The target is 5141_t:CDS:1, a protein, or one domain of it, from Ambispora, a genus of fungi that live in partnership with plant roots. All structures and outcomes described here are computed: they come from a structure prediction model, and no experiment has tested them.

Target sequence: MTVLVKNTQRFLPIPKTLKRDLEKLLTLARFPDWDLGVHLAGNRYIRHLNNRYRNKAKPTDILSFPFTTVFSVFFFNALSPGILPHPETPDFRNLGDLVISVEYVKHWCKKHDQKFQKRLPVLCVHGICHLLGYDHETDVEWEEMKLREEEILDRFWAWKYN

The site is largely greasy and aromatic. Helices supply Y53, F67, V70, F71, V73, F74, F75 and F92, while strands add L4, V38 and F65. Charge sits among them, with R52 on one side and D91 and D97 elsewhere, and loops contribute N55, N77, I83 and N94.

The binder is a nanobody, a single antibody domain that reaches its target mainly through three loops, CDR1, CDR2 and CDR3. Residues are numbered sequentially along each chain, not by an antibody scheme.

Starting binder sequence: QVQLQESGGGLVQAGGSLRLSCAASGNIENMDARGWYRQAPGKEREFVAGIFLLSTEYADSVKGRFTISRDNAKNTVYLQMNSLKPEDTAVYYCAAADMKTKKRYWGQGTQVTVSS

Modelled complex:
């Protein structure tokens, strides 16, 4: 299992528990021991990616890059949302990458009077659900994703603070 | 247009190591997905390793022996090949992929020969 955290920003100190927390989130999402990359960056970098891959020349809080997207470039086989290659196929035990603009999230937290440490797991769960193929283009997809996120987060907060 | 240039191939004894490099230039805005393929005589070209952002993947035959890495400042991707075996003998091709169109682009290839 490899949760890789890369930090290239100085807007906020990053919680020392982040890697452990991400490993717990993956376990609660039913993907223990899967690889996940998390890049903590600023607005300039995430805007560049958002423009390059989403045609949106603006910063955002988080972008998700599913490994299945990379896999389809190198291999063939798209899978249904929420269904990844079976765990006994180790060649596909990689969820992909999350890129988070700490700069963006810092300003959002200030505006909404929320703590960064409380917001970050929410964004990570949201990102993980996107890596698993959940979407929110329809009302049904939105409700499925929201339910899954709430399940994971409720158990995470119980674990972390109880 | 994307240009990919491999270097670092050669002849090496079994158990040895080589490091391949692939410099990218030209119109590379969507080419963050990079990889290595190889083709032995009489065989089809096969995937060796790939990298996108922080994610890496390897063919089973090279896991634990080969490591892909990148230097974004130089637009260069590396393949460190350790514990080489004669069956690793092939032409190694650097690849880049357009993440929007899914089209792959190839370098000219570099020969790796592993002698017994």
């Amino acid at each position: 299992m490899t949760v890789l955290v890369k930090n290239t920003q100085r807007f906020l100190p990053i919680p020392k528990t982040l890697k452990r927390d991400l490993e717990k989130l993956l376990t609660l999402a039913r993907f223990p021991d899967w690889d996940l990359g998390v890049h903590l960056a600023g607005n300039r970098y995430i805007r560049h990616l958002n423009n390059r891959y989403r045609n949106k020349a603006k910063p955002t809080d988080i972008l998700s890059f599913p490994f299945t997207t990379v896999f389809s470039v190198f291999f063939f086989n798209a899978l249904s949302p929420g269904i990844l290659p079976h765990p006994e196929t180790p060649d596909f035990r990689n969820l992909g990458d999350l890129v988070i603009s700490v700069e963006y999230v810092k300003h959002w937290c200030k505006k909404h009077d929320q703590k960064f440490q409380k917001r970050l797991p929410v964004l990570c769960v949201h990102g993980i659900c996107h890596l698993l193929g959940y979407d929110h283009e329809t009302d049904v997809e939105w409700e499925e994703m929201k339910l899954r996120e709430e399940e994971i987060l409720d158990r995470f907060w119980a674990w972390k603070y109880n | 247009q994307v240009q990919l240039q491999e270097s670092g191939g050669g002849l090496v004894q079994a158990g040895g190591s080589l490091r391949l490099s692939c410099a990218a230039s030209g119109n590379i805005e969507n080419m963050d997905a990079r990889g290595w393929y190889r083709q032995a005589p009489g065989k089809e070209r096969e995937f060796v390793a790939g990298i996108f952002l922080l994610s890496t993947e390897y063919a089973d035959s090279v896991k634990g022996r080969f490591t892909i890495s990148r230097d974004n400042a130089k637009n260069t991707v590396y393949l460190q090949m350790n514990s080489l075996k004669p069956e690793d003998t092939a032409v190694y091709y650097c690849a880049a992929a357009d993440m929007k169109t899914k089209k792959r682009y190839w370098g000219q290839g570099t020969q790796v020969t592993v002698s017994s």

In the starting model, the binder's CDR2 did much of the work: L54 lay against the target's L4, K6, G37, V38 and H39, S55 hydrogen-bonded to N94 and D97, and E57 sat against F67. In CDR1, D32 formed a salt bridge with R52. In CDR3, M99 touched Y53, T69, V70 and V73. This design was the first running best.

Trial 1 combined N30G in CDR1, E57L in CDR2 and M99F in CDR3. This form of the binder was predicted to grip the target far more tightly than the running best, and it was carried forward. E57 had met only the target's F67; L57 met F67, F71, F75 and F92. F99 kept Y53, V70 and V73 and exchanged T69 for F65, while N30's slight contacts disappeared. An uncharged, greasy side chain probably suits the phenylalanines around position 57 better than glutamate, but the three mutations were not separated.

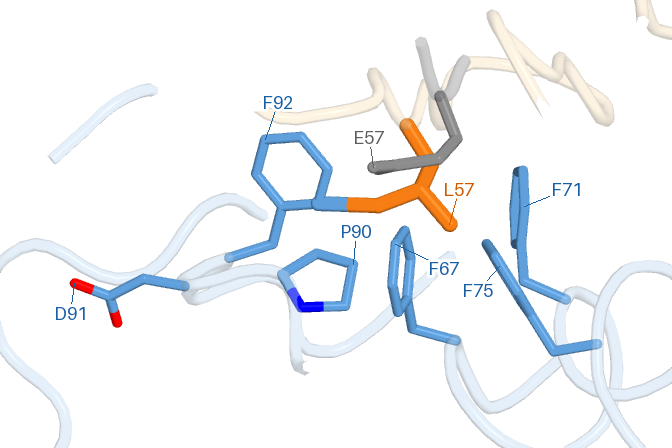
E57L beside the target's F67, F71, F75 and F92, with the old side chain in gray, the new one in orange and the target's residues in blue. In every panel, a dashed line is a polar contact in that particular model; the text goes by what most predictions agree on, which may be fewer bonds.

Trial 2 tested L57F in CDR2 with K102M in CDR3. The interaction made by this variant was predicted to lose strength against the running best, which stayed in place. F57 still met the target's F67 and F92 and added V70 and F74, but gave up F71 and F75. M102 gained S72 and V73, where K102 had no steady contact. Elsewhere, E29 lost its salt bridge with R52. Phenylalanine's bulk may have fitted less well than leucine, though either mutation could be responsible.

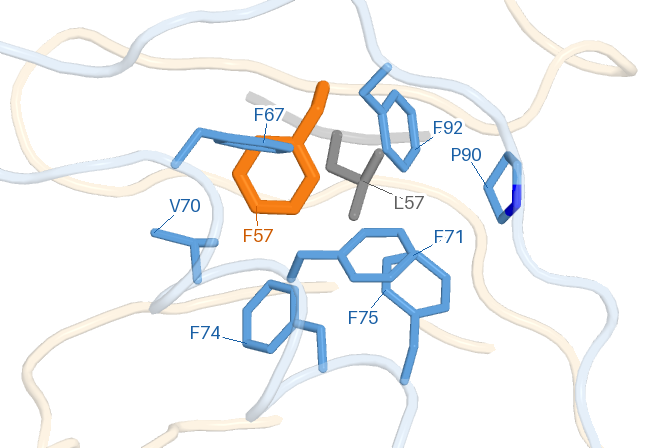
L57F beside the target's F67, V70, F71, F74, F75 and F92.

Trial 3 changed a single CDR1 residue, E29D. The mutation was predicted to render the binder about as potent as the running best, which was kept. Both E29 and D29 formed a salt bridge with the target's R52. Aspartate is shorter but carries the same negative charge, which probably explains the small effect.

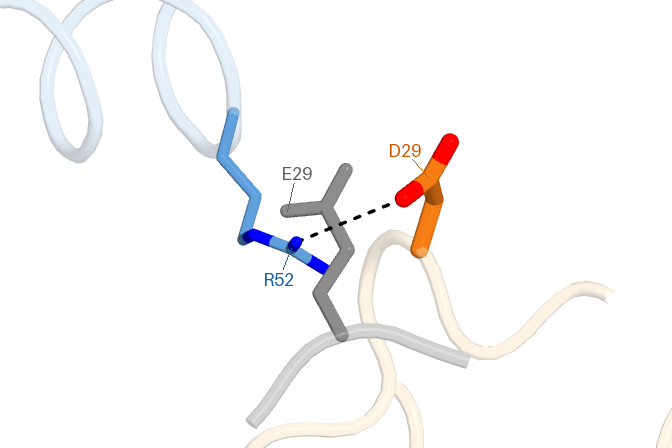
E29D near the target's R52, with the old binder laid onto the new pose.

Trial 4 paired E29N in CDR1 with L54H in CDR2. This form was predicted to grip the target far less tightly, so the running best stood. N29 made only slight contact with the target's R52 in place of E29's salt bridge. L54 had packed against L4, K6, G37 and V38, with a backbone hydrogen bond to D97; H54 kept only K6. Polar histidine was probably a poor replacement for leucine on this surface, but the loss of charge at position 29 was tested at the same time.

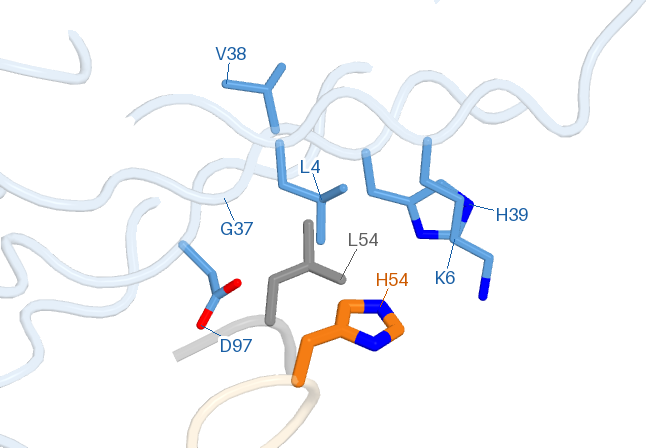
L54H beside the target's L4, K6, G37, V38, H39 and D97.

Trial 5 brought together G50R and S55D, both in CDR2. The interaction was predicted to lose a great deal of strength against the running best, which was retained. G50 had only brushed the target's F71 and F74, whereas S55 had packed on F67 and F71 and hydrogen-bonded to D97. The new complex was modelled too uncertainly for its contacts to be read. Larger, charged side chains may not have fitted where glycine and serine had been, though the two mutations cannot be told apart.

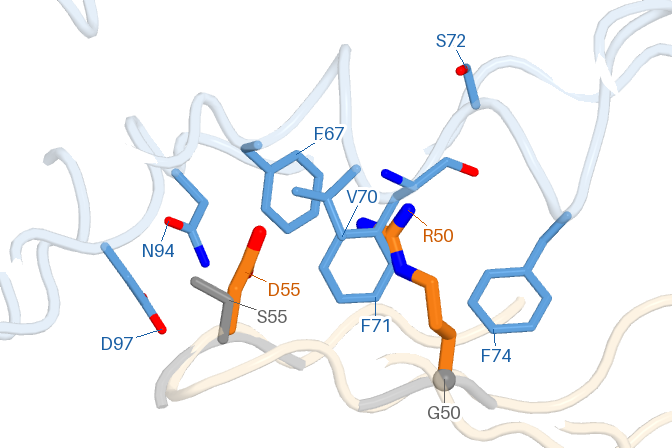
S55D and G50R near the target's F67, F71, F74, N94 and D97, with the variant laid onto the earlier design's pose.

Trial 6 joined E29G in CDR1 to G50N and A59R in CDR2. Together they were predicted to render the binder less potent than the running best, which was not replaced. G29 lost the salt bridge with the target's R52, N50 packed on F74, and position 59 had no steady contact before or after. F99 also lost its contact with F65. The missing charge pair is one plausible reason, but the set does not isolate it.

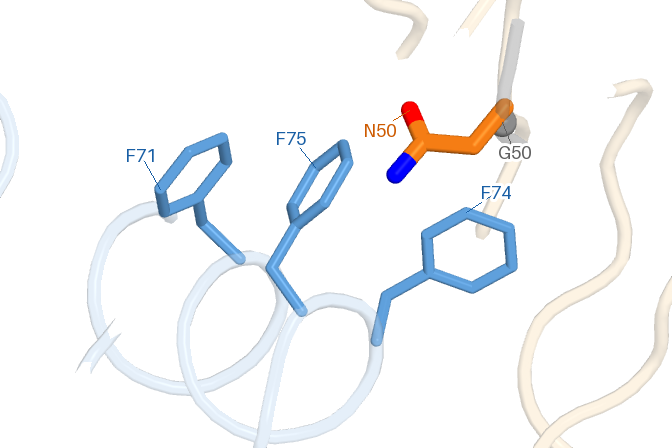
G50N near the target's F71, F74 and F75.

Trial 7 made one CDR3 mutation, R104L. This form was predicted to grip the target more tightly than the running best, and it became the new one. R104 had only grazed the target's V73 and F74; L104 packed firmly on F74. The gain came even though E29 and D98 lost their salt bridges with R52. Greasy leucine probably suits this hydrophobic patch better than charged arginine.

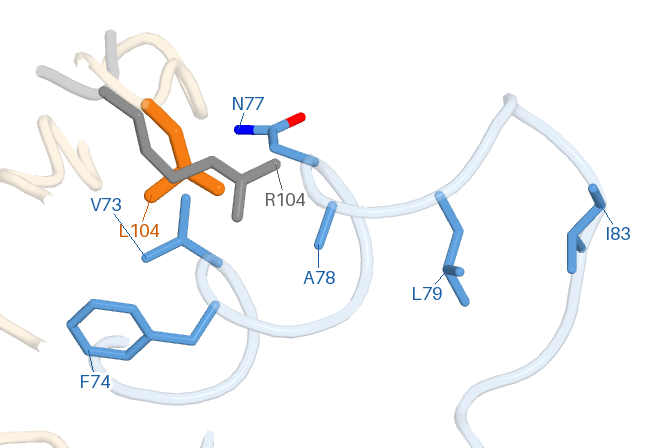
R104L near the target's V73, F74, N77 and I83.

Trial 8 replaced three neighbors in CDR2: L53Y, L54I and S55R. The interaction was predicted to become far weaker than that of the running best, which was kept. Before, L53 had packed on the target's F65 and D97, L54 on K6, G37, V38 and H39, and S55 on F67 and F71 with hydrogen bonds to N94 and D97. No dependable pose came out for the variant, so its contacts cannot be compared. Altering three adjoining contact residues may have spoiled the loop's fit, but no single one can be blamed.

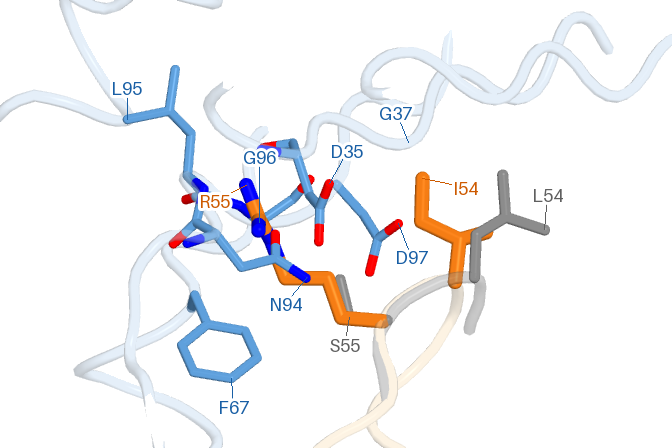
S55R and L54I near the target's G37, F67, N94 and D97, with the variant laid onto the earlier design's pose.

Trial 9 combined G35Y in CDR1 with Y58N in CDR2. The pair was predicted to render the binder far less potent than the running best, which remained. G35 had barely met the target's F74; Y35 packed on V73 and hydrogen-bonded to the backbone of V70. N58 made only slight contacts with H86 and F92. The binder shifted, however, and D32 lost its salt bridge with R52 while Y37 lost its packing and hydrogen bond at F74. Tyrosine's much greater size may have forced the shift, though Y58N was also present.

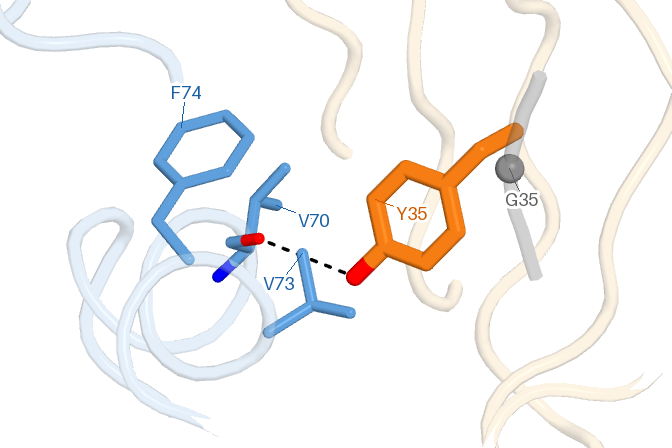
G35Y beside the target's V70, V73 and F74.

Trial 10 tested F52L in CDR2 with L104R in CDR3. This form was predicted to grip the target far less tightly, and the running best was unchanged. F52 had packed on the target's Y53, F65, V70 and F71; L52 met F67, G96 and D97 in a shifted pose. R104 only skimmed V73, whereas L104 had packed on F74. Losing an aromatic ring at 52 and a greasy contact at 104 may both have hurt, but their shares are unknown.

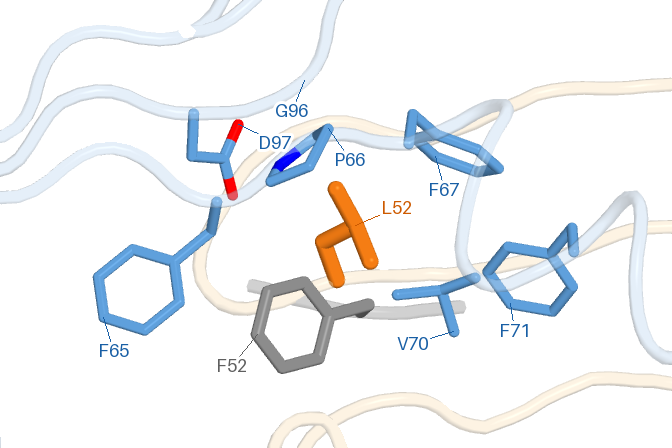
F52L near the target's F65, F67, V70, F71, G96 and D97.

Trial 11 united G30I in CDR1 with F99L and K103E in CDR3. The interaction was predicted to keep about the same strength as the running best, which was not replaced. L99 held the target's Y53, V70 and V73 but lost F65. I30 and E103 made only slight contacts, as their predecessors had. Leucine is still hydrophobic, so much of the packing at 99 probably survived, although opposing effects within the set could have canceled.

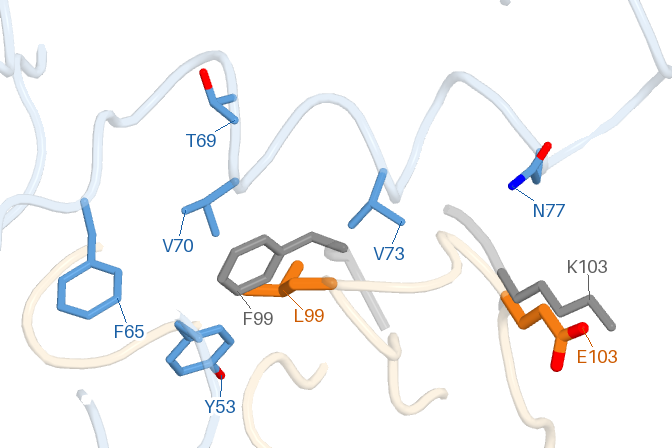
F99L and K103E near the target's Y53, F65, V70, V73 and N77.

Trial 12 put E29A in CDR1 together with A97V in CDR3. The mutations were predicted to render the binder less potent than the running best, which was retained. A29 made slight contacts with the target's H48 and R52, where E29 had touched R52 alone. V97 packed on V73 and F74, exactly as A97 had. These contacts do not explain the decline.

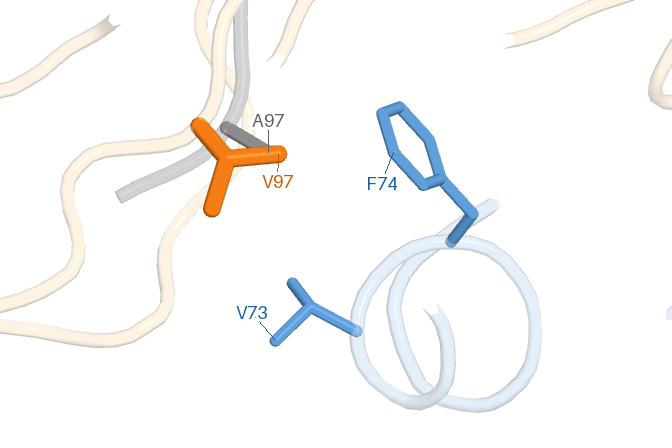
A97V beside the target's V73 and F74.

Trial 13 combined G50T in CDR2 with K102S and K103L in CDR3. This form was predicted to grip the target far less tightly, so the running best held. T50 gained packing on the target's F74, but S102 lost the backbone hydrogen bond to N77 that K102 had made, and L103 had no steady contact. L57 also lost F71, and F99 lost Y53. Added bulk at position 50 may have disturbed nearby packing, though the CDR3 mutations could equally have done so.

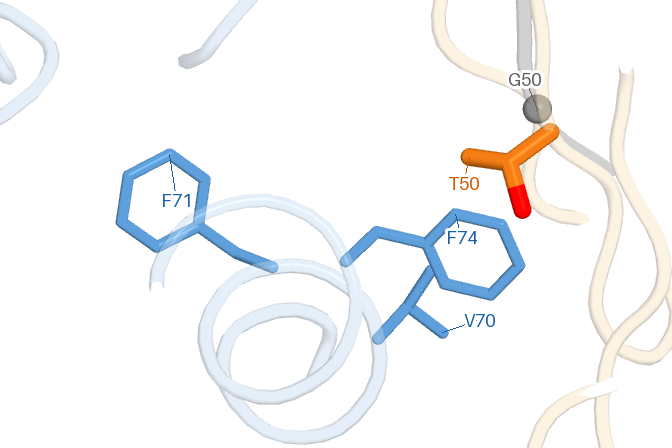
G50T near the target's V70, F71 and F74.

Trial 14 tested E29D in CDR1, L57K in CDR2 and F99L in CDR3. The interaction was predicted to be far weaker than that of the running best, which stayed. D29 formed a salt bridge with the target's R52, and L99 lost only F65. K57 kept F67, F71 and F75, lost F92, and gained a salt bridge and a hydrogen bond with D91. E29D alone had made little difference earlier, and F99L had been tolerated in another set, so suspicion falls on placing a charge among the phenylalanines, without proof.

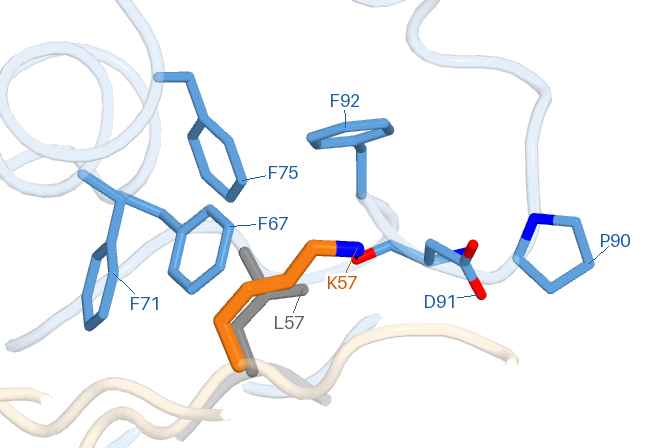
L57K beside the target's F67, F71, F75, D91 and F92.

Trial 15 paired I28E in CDR1 with Y58L in CDR2. Together they were predicted to render the binder about as potent as the running best, which was kept. E28 lost the backbone hydrogen bond that I28 had made to the target's R52, while position 58 lacked steady contact before and after. That hydrogen bond probably mattered little, unless the two mutations offset each other.

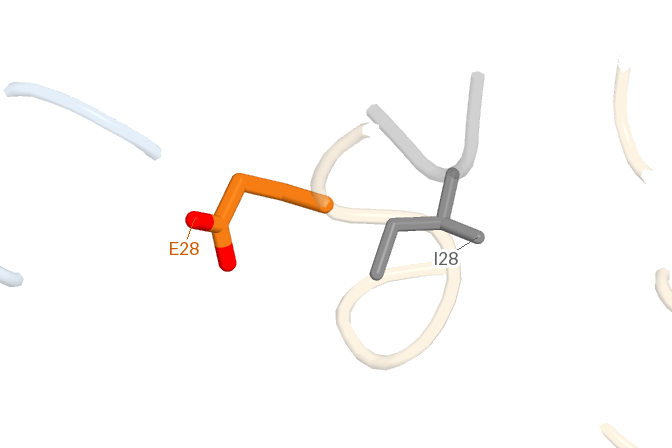
I28E in the binder, with the old binder laid onto the new pose and no target residue close enough to be drawn.

Trial 16 joined A33L in CDR1 to F99Y in CDR3. This form was predicted to grip the target more tightly than the running best, and it took that place. A33 had packed only on the target's F74; L33 reached V70, F71, V73 and F74. Y99 kept Y53, F65 and V70 and exchanged V73 for T69. D98 gained a salt bridge with R52 as D32 lost its own. Leucine's larger hydrophobic surface probably helped, but F99Y may share the credit.

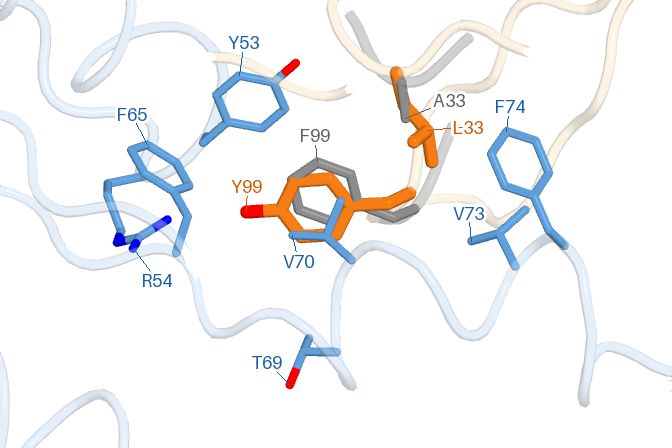
F99Y and A33L near the target's Y53, F65, T69, V70, V73 and F74.

The design from trial 16 was the overall best, with a predicted grip far stronger than the starting binder's. It carried N30G, A33L, E57L, M99Y and R104L relative to the start.

Final binder sequence: QVQLQESGGGLVQAGGSLRLSCAASGNIEGMDLRGWYRQAPGKEREFVAGIFLLSTLYADSVKGRFTISRDNAKNTVYLQMNSLKPEDTAVYYCAAADYKTKKLYWGQGTQVTVSS

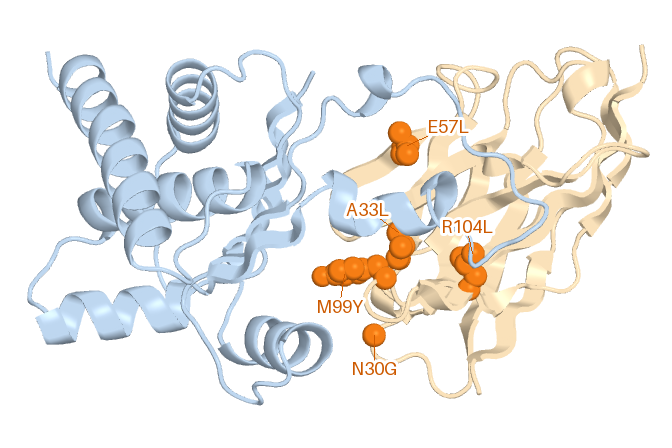
The whole final complex, with the target in pale blue, the binder in pale orange and the side chains that differ from the start shown as orange spheres.

The predictions favor a binder that covers this target's aromatic surface with well-fitted, greasy side chains. The clearest case is position 104, where leucine alone improved on arginine. At 57, leucine is favored beside F67, F71, F75 and F92; glutamate, phenylalanine and lysine all appeared in weaker designs, though always alongside other differences. Leucine at 33 and an aromatic residue at 99 belong to the best design, and leucine at 99 was tolerated in one set.

In CDR2, the predictions favor keeping F52, L53, L54 and S55, which together meet the target's F65, V38 and D97 and their neighbors. Every set that altered them did far worse, though none isolated one residue. Glycine at 50 and 35 also looks worth keeping, since each larger replacement came with a loss, again in combination. Near R52, a negative charge at 29 is reasonable, and aspartate served about as well as glutamate, but the salt bridge is not essential: R104L improved the prediction while losing it. What to avoid, then, is charge amid the phenylalanines, bulk at the close-fitting glycines, and trading good packing for a single new polar contact.